Substitutions in a nanobody designed against a Shewanella winged helix-turn-helix protein

The starting design was a 122-residue nanobody set mainly against the strands and adjoining loops of a Shewanella winged helix-turn-helix domain-containing protein. Structures and binding outcomes alike were computed predictions, not measurements.

Target: MVDFKEGNVLILVDMKSGLVKFELSNSNLVFDRPCRLGRNELLLLITLFENLDIPLSRIELIKLCWEKKFVTDNTLSVSVSKLRKLLSIIDCHDDLKTINCYGYMLAPEVANYQKVTTDKVDLLVISKV

Starting design: QVQLVESGGGSAQPGGSLRLSCAVSGSISSDSVIGWFRQAPGKQRELVARIDASNGDINYADSVKGRFTISRDNGWNTVYLQSNSLKPEDSAVYYCNVVDIYLGGIRVYLYWGQGTQVTVSS

A model of the two together, with the target as the first chain:
């Protein structure tokens, strides 16, 4: 059984489908049970990543990620919790910060977030530094 | 197994030039993305330039566009960053990075070099 706390795990997010894979760095190991982010969680992650170190208001996040649907404040906070749970696999959930009385920010302190787009892939690669 | 070793860092005057090299030991796939990142004290590591091995596409950060040029040798044994018209804000540790991609993204391997310091006097 692979120890996720060693900091060798990559989180790979397919930016089109939201499919999430976990790989042990520099290894052939791939976990059998990939998960998938829902459309709104994927849009939330992408929005936060595209605005690294910039606080985004709850109103702005709801508009960007939940277009035509009425959304309660609880819906956003649940989606943030789901993203934090994903990031906690490599112990980097604190990078997704609550900005009190305002909204949220992705502020990389313990992980590296890099977008890799080629003709064959469109990935967000998350790794502990 | 891929290993990356940067060289060519050092001190420069404003307006000067440095050529950084990244020696790539081992084989990378034809779908790899190779690039340069930099990190100044108190800042996050940021993309400087990258090249897509599959088609040769090159991307630059806006802050270096027109001043920096990424290139490579024919065998992808060395990747270069020609850094011209240097400014004090270019001072950082520069890191070589490879994202080695197999099977259309089914397998991904991430490699970083140890970094080389670039210091441009103010």
């Amino acid at each position: 059984m692979v120890d996720f706390k060693e900091g060798n795990v990559l989180i790979l997010v397919d930016m089109k489908s939201g499919l999430v894979k976990f790989e042990l760095s520099n290894s052939n190991l791939v976990f059998d049970r990939p998960c998938r982010l829902g459309r709104n969680e994927l849009l939330l992650l992408i929005t936060l990543f595209e605005n690294l170190d910039i606080p985004l208001s709850r109103i702005e996040l709801i508009k960007l990620c939940w277009e035509k649907k009425f959304v309660t404040d609880n819906t956003l906070s649940v989606s943030v919790s789901k993203l934090r749970k994903l990031l906690s696999i490599i112990d980097c959930h604190d990078d997704l910060k609550t900005i009190n009385c305002y909204g949220y920010m992705l502020a990389p302190e313990v992980a590296n977030y890099q977008k890799v787009t080629t003709d064959k892939v469109d990935l967000l690669v998350i790794s502990k530094v | 197994q891929v290993q990356l070793v940067e060289s060519g860092g050092g001190s420069a005057q404003p307006g000067g030039s440095l050529r950084l090299s990244c020696a790539v030991s081992g084989s990378i796939s034809s779908d790899s993305v190779i690039g340069w990142f930099r990190q100044a004290p108190g800042k996050q590591r940021e993309l400087v330039a990258r090249i897509d091995a599959s088609n040769g596409d090159i991307n630059y950060a806006d802050s270096v566009k027109g001043r920096f040029t990424i290139s490579r040798d024919n065998g992808w044994n060395t990747v270069y960053l020609q850094s011209n018209s240097l400014k004090p804000e270019d001072s950082a540790v520069y890191y070589c990075n490879v994202v080695d991609i197999y099977l259309g993204g089914i397998r991904v391997y991430l490699y970083w070099g140890q970094g080389t310091q670039v210091t441009v006097s103010s």

Residues are numbered sequentially along each chain, without an antibody numbering scheme. The binder's CDR3 reached target Leu10, Leu12, Glu23 and Asn28, while CDR1, CDR2 and the rest of CDR3 lay along target Gln114 to Val121. Framework Phe37 and Gln44 also made contact. Each trial substituted binder residues in the baseline, the best design up to that point.

Trial 1. N97H, Y109M and Y111D altered CDR3, where Asn97 hydrogen-bonded to target Gln114, Tyr109 hydrogen-bonded to target Asn28 and Tyr111 grazed target Asn26. In prediction, the mutant looked like a large step backward. It could not be placed reliably; disruption of two hydrogen bonds was a possible cause.

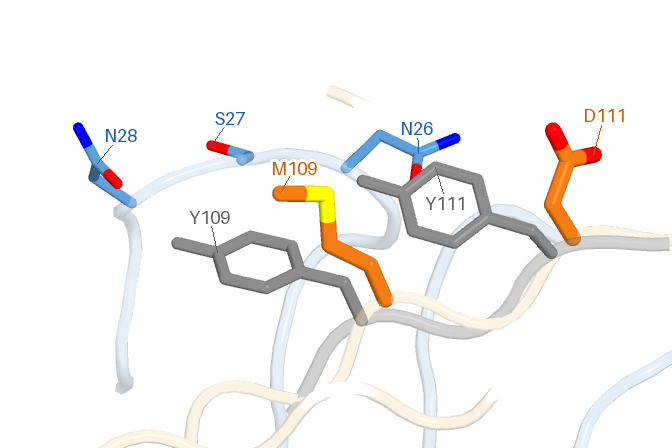
Y109M and Y111D overlaid on the earlier pose near target Asn26, Ser27 and Asn28, with old side chains gray, new ones orange and target residues blue. Dashes in these pictures mark polar contacts in a single prediction; only those that persist from model to model count as bonds in the text.

Trial 2. D52E lengthened a CDR2 residue resting on target Thr118, and G104D replaced a CDR3 glycine that skimmed target Lys120 and Val121. Modelled binding moved neither up nor down, and the baseline stayed. Glu52 kept its contact but approached the like-charged target Asp119, while Asp104 found no stable partner. Gains and losses elsewhere may have cancelled.

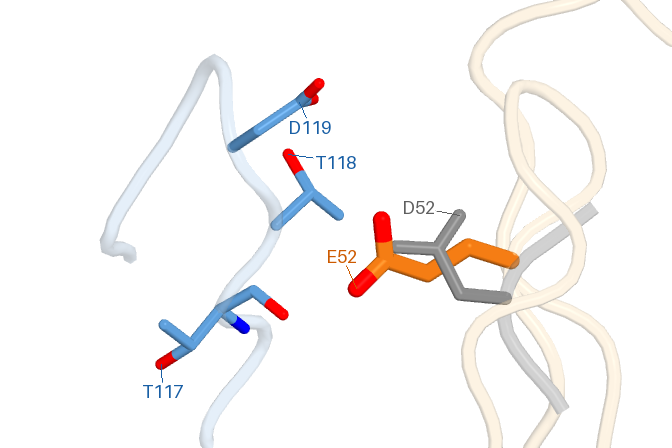
D52E beside target Thr117, Thr118 and Asp119.

Trial 3. R107G and L110V shortened two CDR3 side chains. Arg107 formed a salt bridge with target Glu23 and hydrogen bonds to the Ser27 and Asn28 backbone; Leu110 lay against target Leu10. Predicted affinity came out far behind the baseline. No dependable pose emerged, plausibly because both polar anchoring and hydrophobic bulk were removed.

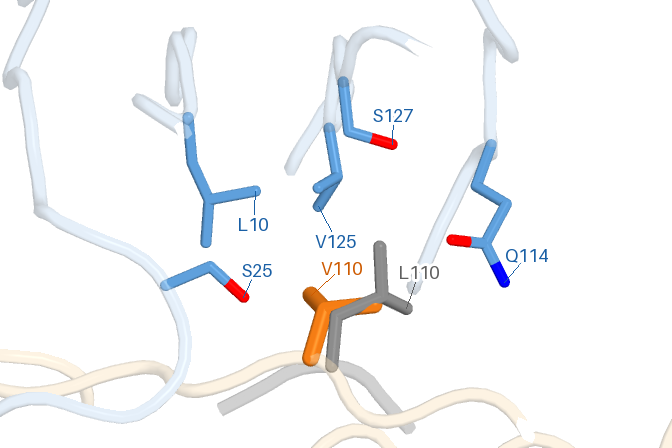
L110V among target Leu10, Gln114 and Val125.

Trial 4. G105P replaced a CDR3 glycine only marginally touching target Lys21 and Val121. The mutant looked like an improvement in predicted binding and became the baseline. Pro105 made no lasting target contact, although binder Leu103 now rested on target Lys120. Proline restricts backbone motion and may have steadied the loop.

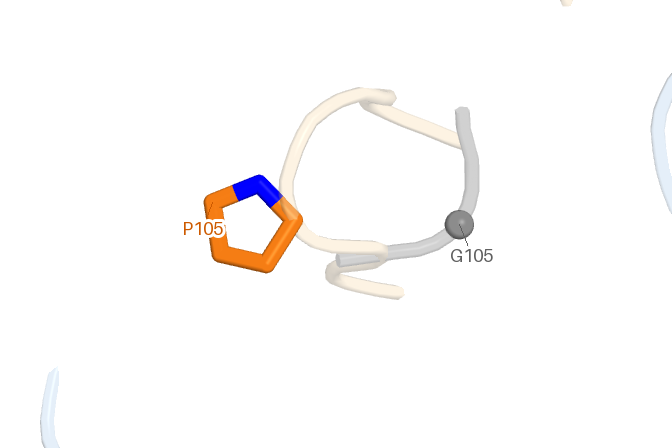
G105P, with the earlier binder overlaid on the variant's pose and no target residue near enough to draw.

Trial 5. V99I, L103Y and I106L changed CDR3 residues lying against target Val116, Lys120 and Val121, respectively; Ile106 also made a backbone hydrogen bond to target Lys21. Per the model, binding moved upward, and all three were carried forward. Ile99 additionally reached target Gln114, Tyr103 added a hydrogen bond to Thr118 and contact with Val121, and Leu106 kept its predecessor's contacts. Together these apparently outweighed lost interactions at binder Asp31, Asp52 and Asn55.

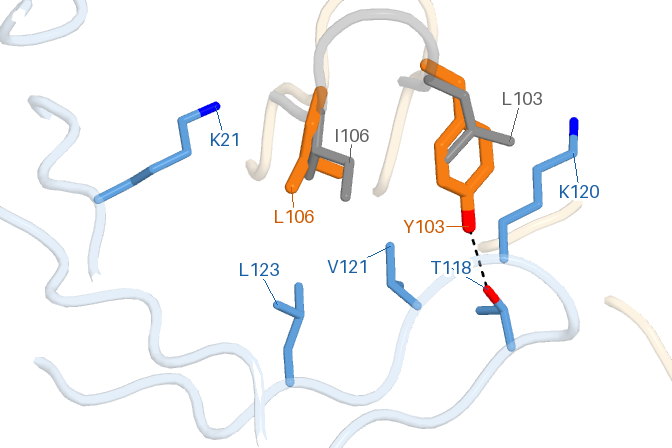
I106L and L103Y near target Lys21, Thr118, Lys120 and Val121.

Trial 6. R50K changed a CDR2 arginine hydrogen-bonded to the target Lys115 backbone, and I101V trimmed a CDR3 residue lying on target Val116. Predicted affinity came out behind the baseline. Both new residues only brushed those partners, suggesting that conserving charge or hydrophobicity did not make up for shorter reach.

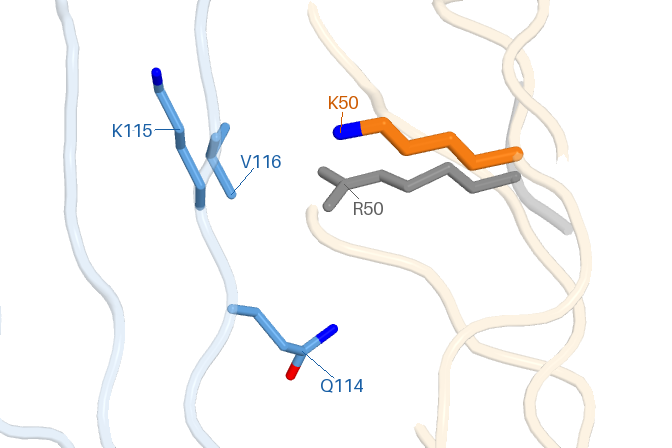
R50K beside target Gln114, Lys115 and Val116.

Trial 7. D31E in CDR1 was combined with I99T and Y109R in CDR3. Asp31 sat near the like-charged target Asp119, Ile99 covered target Gln114 and Val116, and Tyr109 hydrogen-bonded to target Asn28. The modelled mutant looked like a major setback. Thr99 hydrogen-bonded to Gln114 and still met Val116, but Glu31 and Arg109 made only glancing contacts, and binder Trp112 left target Asn112. Reduced hydrophobic cover and the lost Asn28 bond probably contributed.

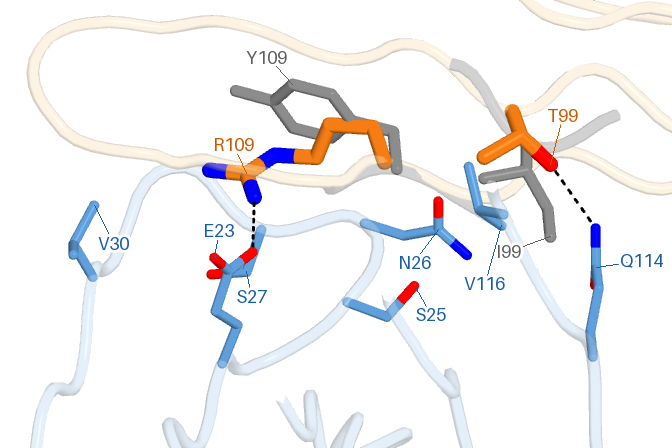
I99T and Y109R near target Glu23, Asn26, Gln114 and Val116.

Trial 8. D31N and V33A changed CDR1 residues near target Asp119 and Val116, respectively, while R50E reversed the charge of the CDR2 residue bonded to target Lys115. Computed binding moved sharply downward. The pose was too uncertain to interpret, although glutamate cannot replace arginine as a donor to a backbone carbonyl.

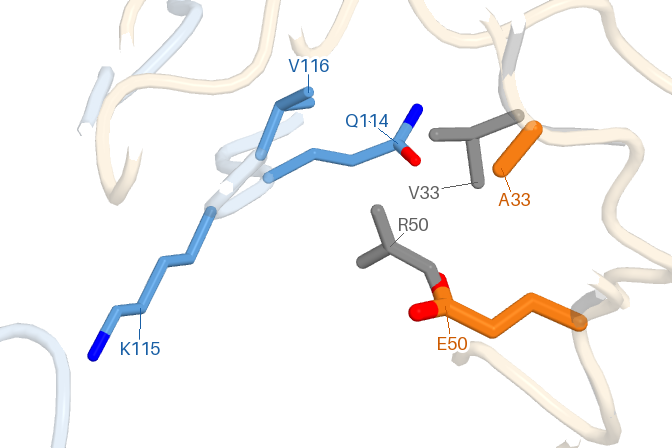
R50E and V33A overlaid on the earlier pose near target Gln114, Lys115 and Val116.

Trial 9. D52R, I99R and Y103H replaced a CDR2 aspartate grazing target Thr117, the CDR3 isoleucine on target Gln114 and Val116, and the CDR3 tyrosine bonded to target Thr118. Predicted affinity fell far behind the baseline. No credible pose was obtained. Burying arginine's charge against Val116 may have been one cost.

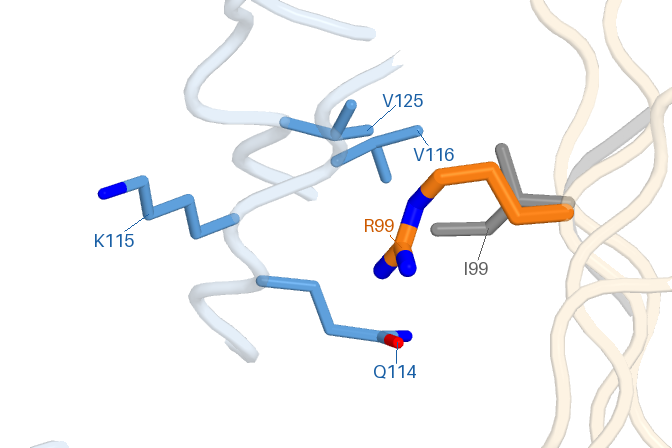
I99R overlaid on the earlier pose near target Gln114, Val116 and Val125.

Trial 10. R50K was paired with R107L. Arg50 bonded to the target Lys115 backbone; Arg107 bonded to the target Asn28 backbone and lay against Asn28 and Val30. The prediction looked like a step backward. Lys50 and Leu107 retained only faint contacts, so losing both hydrogen bonds was the likely explanation.

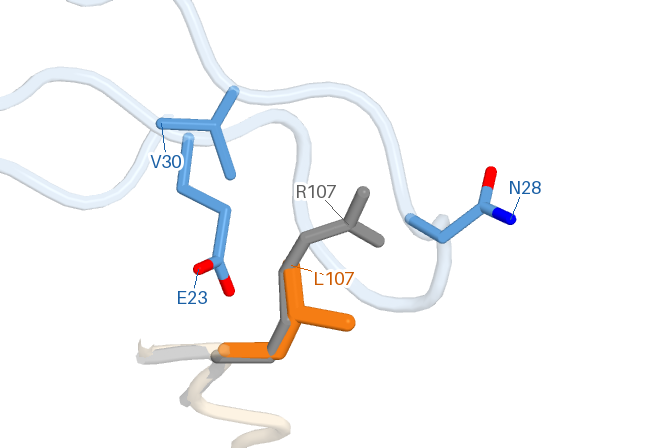
R107L near target Glu23, Asn28 and Val30.

Trial 11. R50E and Y103R replaced the residues hydrogen-bonded to target Lys115 and Thr118, respectively. Per the model, binding dropped steeply from the baseline. The binder shifted, Glu50 scarcely reached Lys115, and Arg103 kept only the contact with target Lys120. Both bonds were gone, and placing arginine beside lysine may have added repulsion.

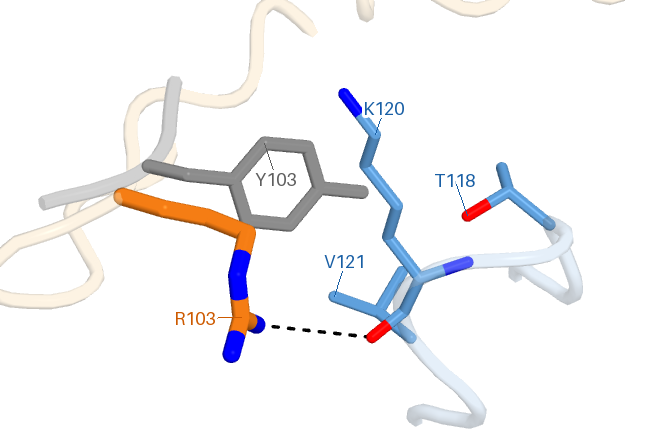
Y103R near target Thr118, Lys120 and Val121.

Trial 12. I28L changed a CDR1 residue without a stable target contact, and R107K changed the CDR3 arginine engaging target Asn28 and Val30. Predicted affinity came out ahead, and this variant became the baseline. Lys107 formed a salt bridge with target Glu23, which Arg107 had by then lost, and hydrogen-bonded to the Leu24 and Ser27 backbone. Leu28 remained out of contact, while binder Val33 settled onto target Val116. Lysine's compact charged tip probably suited the site, although neither substitution was tested alone.

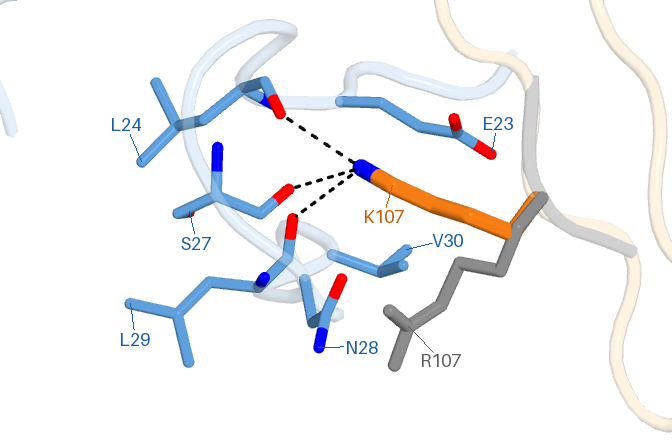
R107K near target Glu23, Leu24, Ser27 and Asn28.

Trial 13. D52E in CDR2 accompanied I101L and V108Y in CDR3. Asp52 grazed target Thr117, Ile101 lay on target Val116, and Val108 fitted against target Leu10 and Leu12 while its backbone bonded to Glu23. In prediction, the mutant looked much weaker. Its placement was unreliable; tyrosine may have been too large for the leucine patch.

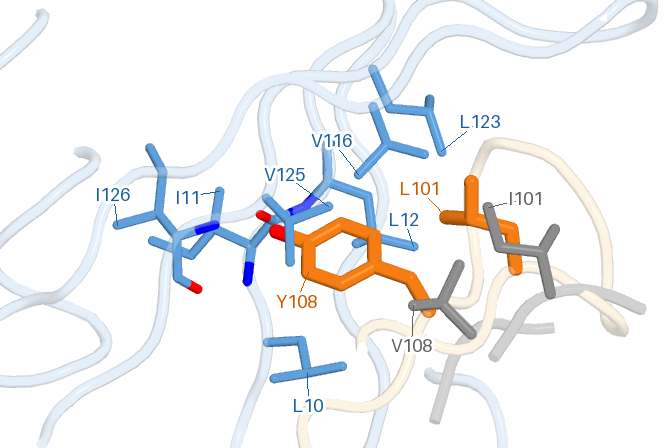
V108Y and I101L overlaid on the earlier pose near target Leu10, Leu12 and Val116.

Trial 14. I99Y, K107I and V108K altered the CDR3 residues contacting target Gln114, Val116 and Val125, target Glu23, and target Leu10 and Leu12, respectively. Modelled binding moved far downward. No trustworthy pose resulted, plausibly because a salt bridge was removed and a charge introduced opposite leucines.

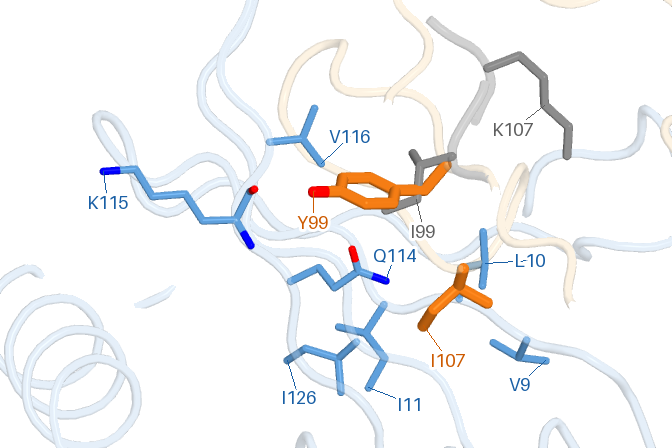
K107I and I99Y overlaid on the earlier pose near target Leu10, Gln114 and Val116.

Trial 15. N97R and I99R replaced the CDR3 asparagine bonded to target Gln114 and the isoleucine covering target Gln114, Val116 and Val125. Predicted affinity came out far behind the baseline. The model could not settle on a pose. Two long, charged side chains may have crowded this partly hydrophobic surface.

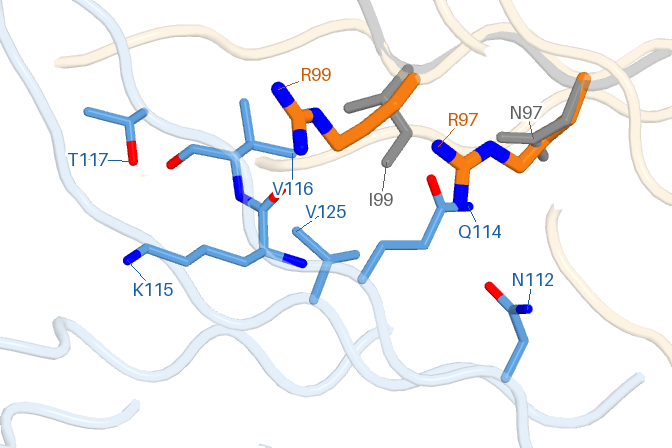
I99R and N97R overlaid on the earlier pose near target Gln114, Val116 and Val125.

Trial 16. L106W enlarged the CDR3 residue resting on target Leu123. The mutant looked like a large step backward in predicted binding. Trp106 nevertheless touched target Leu12, Lys21 and Leu123 and made a backbone hydrogen bond to Lys21. These contacts did not explain the decline, though the bulky ring may have strained the loop.

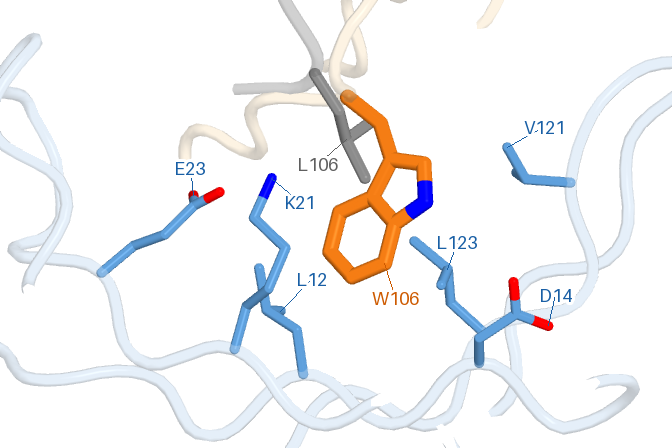
L106W among target Leu12, Lys21 and Leu123.

Trial 17. I99K and Y109K replaced the CDR3 residues covering target Val116 and Val125 and hydrogen-bonding to target Asn28. Per the model, binding moved sharply downward. The pose was again uncertain, perhaps because charged side chains displaced both a hydrophobic contact and an aromatic hydrogen-bonding partner.

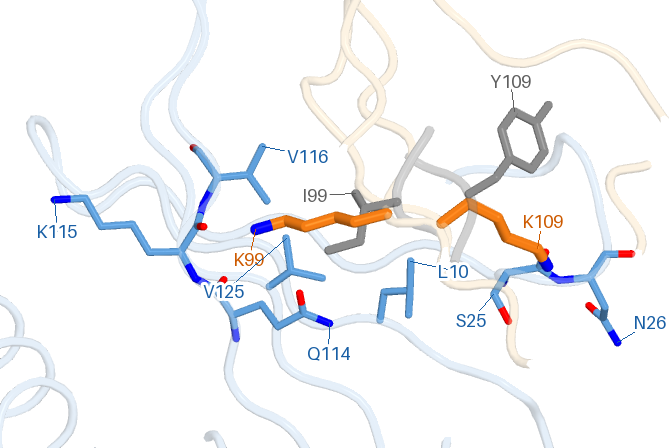
I99K and Y109K overlaid on the earlier pose near target Asn26, Val116 and Val125.

The best design came from trial 12 and carried I28L, V99I, L103Y, G105P, I106L and R107K. It was predicted to bind far better than the starting design, with a confidently modelled interface.

Final design: QVQLVESGGGSAQPGGSLRLSCAVSGSLSSDSVIGWFRQAPGKQRELVARIDASNGDINYADSVKGRFTISRDNGWNTVYLQSNSLKPEDSAVYYCNVIDIYYGPLKVYLYWGQGTQVTVSS

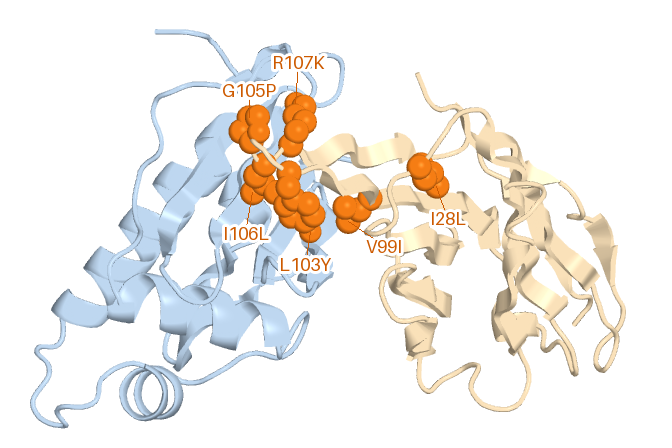
The final complex, with the target pale blue, the binder pale orange and side chains differing from the start as orange spheres.

For this target, the predictions favored medium-sized aliphatic side chains on the hydrophobic strands: binder Ile99 and Ile101 on target Val116, Leu106 on Leu123, and Val108 and Leu110 on the Leu10 patch. They favored polar partners around these: binder Lys107 for target Glu23 and nearby backbone, Arg50 for the Lys115 backbone, Asn97 for Gln114, Tyr103 for Thr118 and Tyr109 for Asn28. Proline was favored at binder position 105, probably for loop shape.

The predictions disfavored tryptophan at binder position 106. They also ran against variants with charged or bulky residues at 99 or 108, replacements of Arg50, Asn97, Tyr103 or Tyr109, or loss of the positive charge at 107, although these were tested only in combination and their individual costs remained uncertain.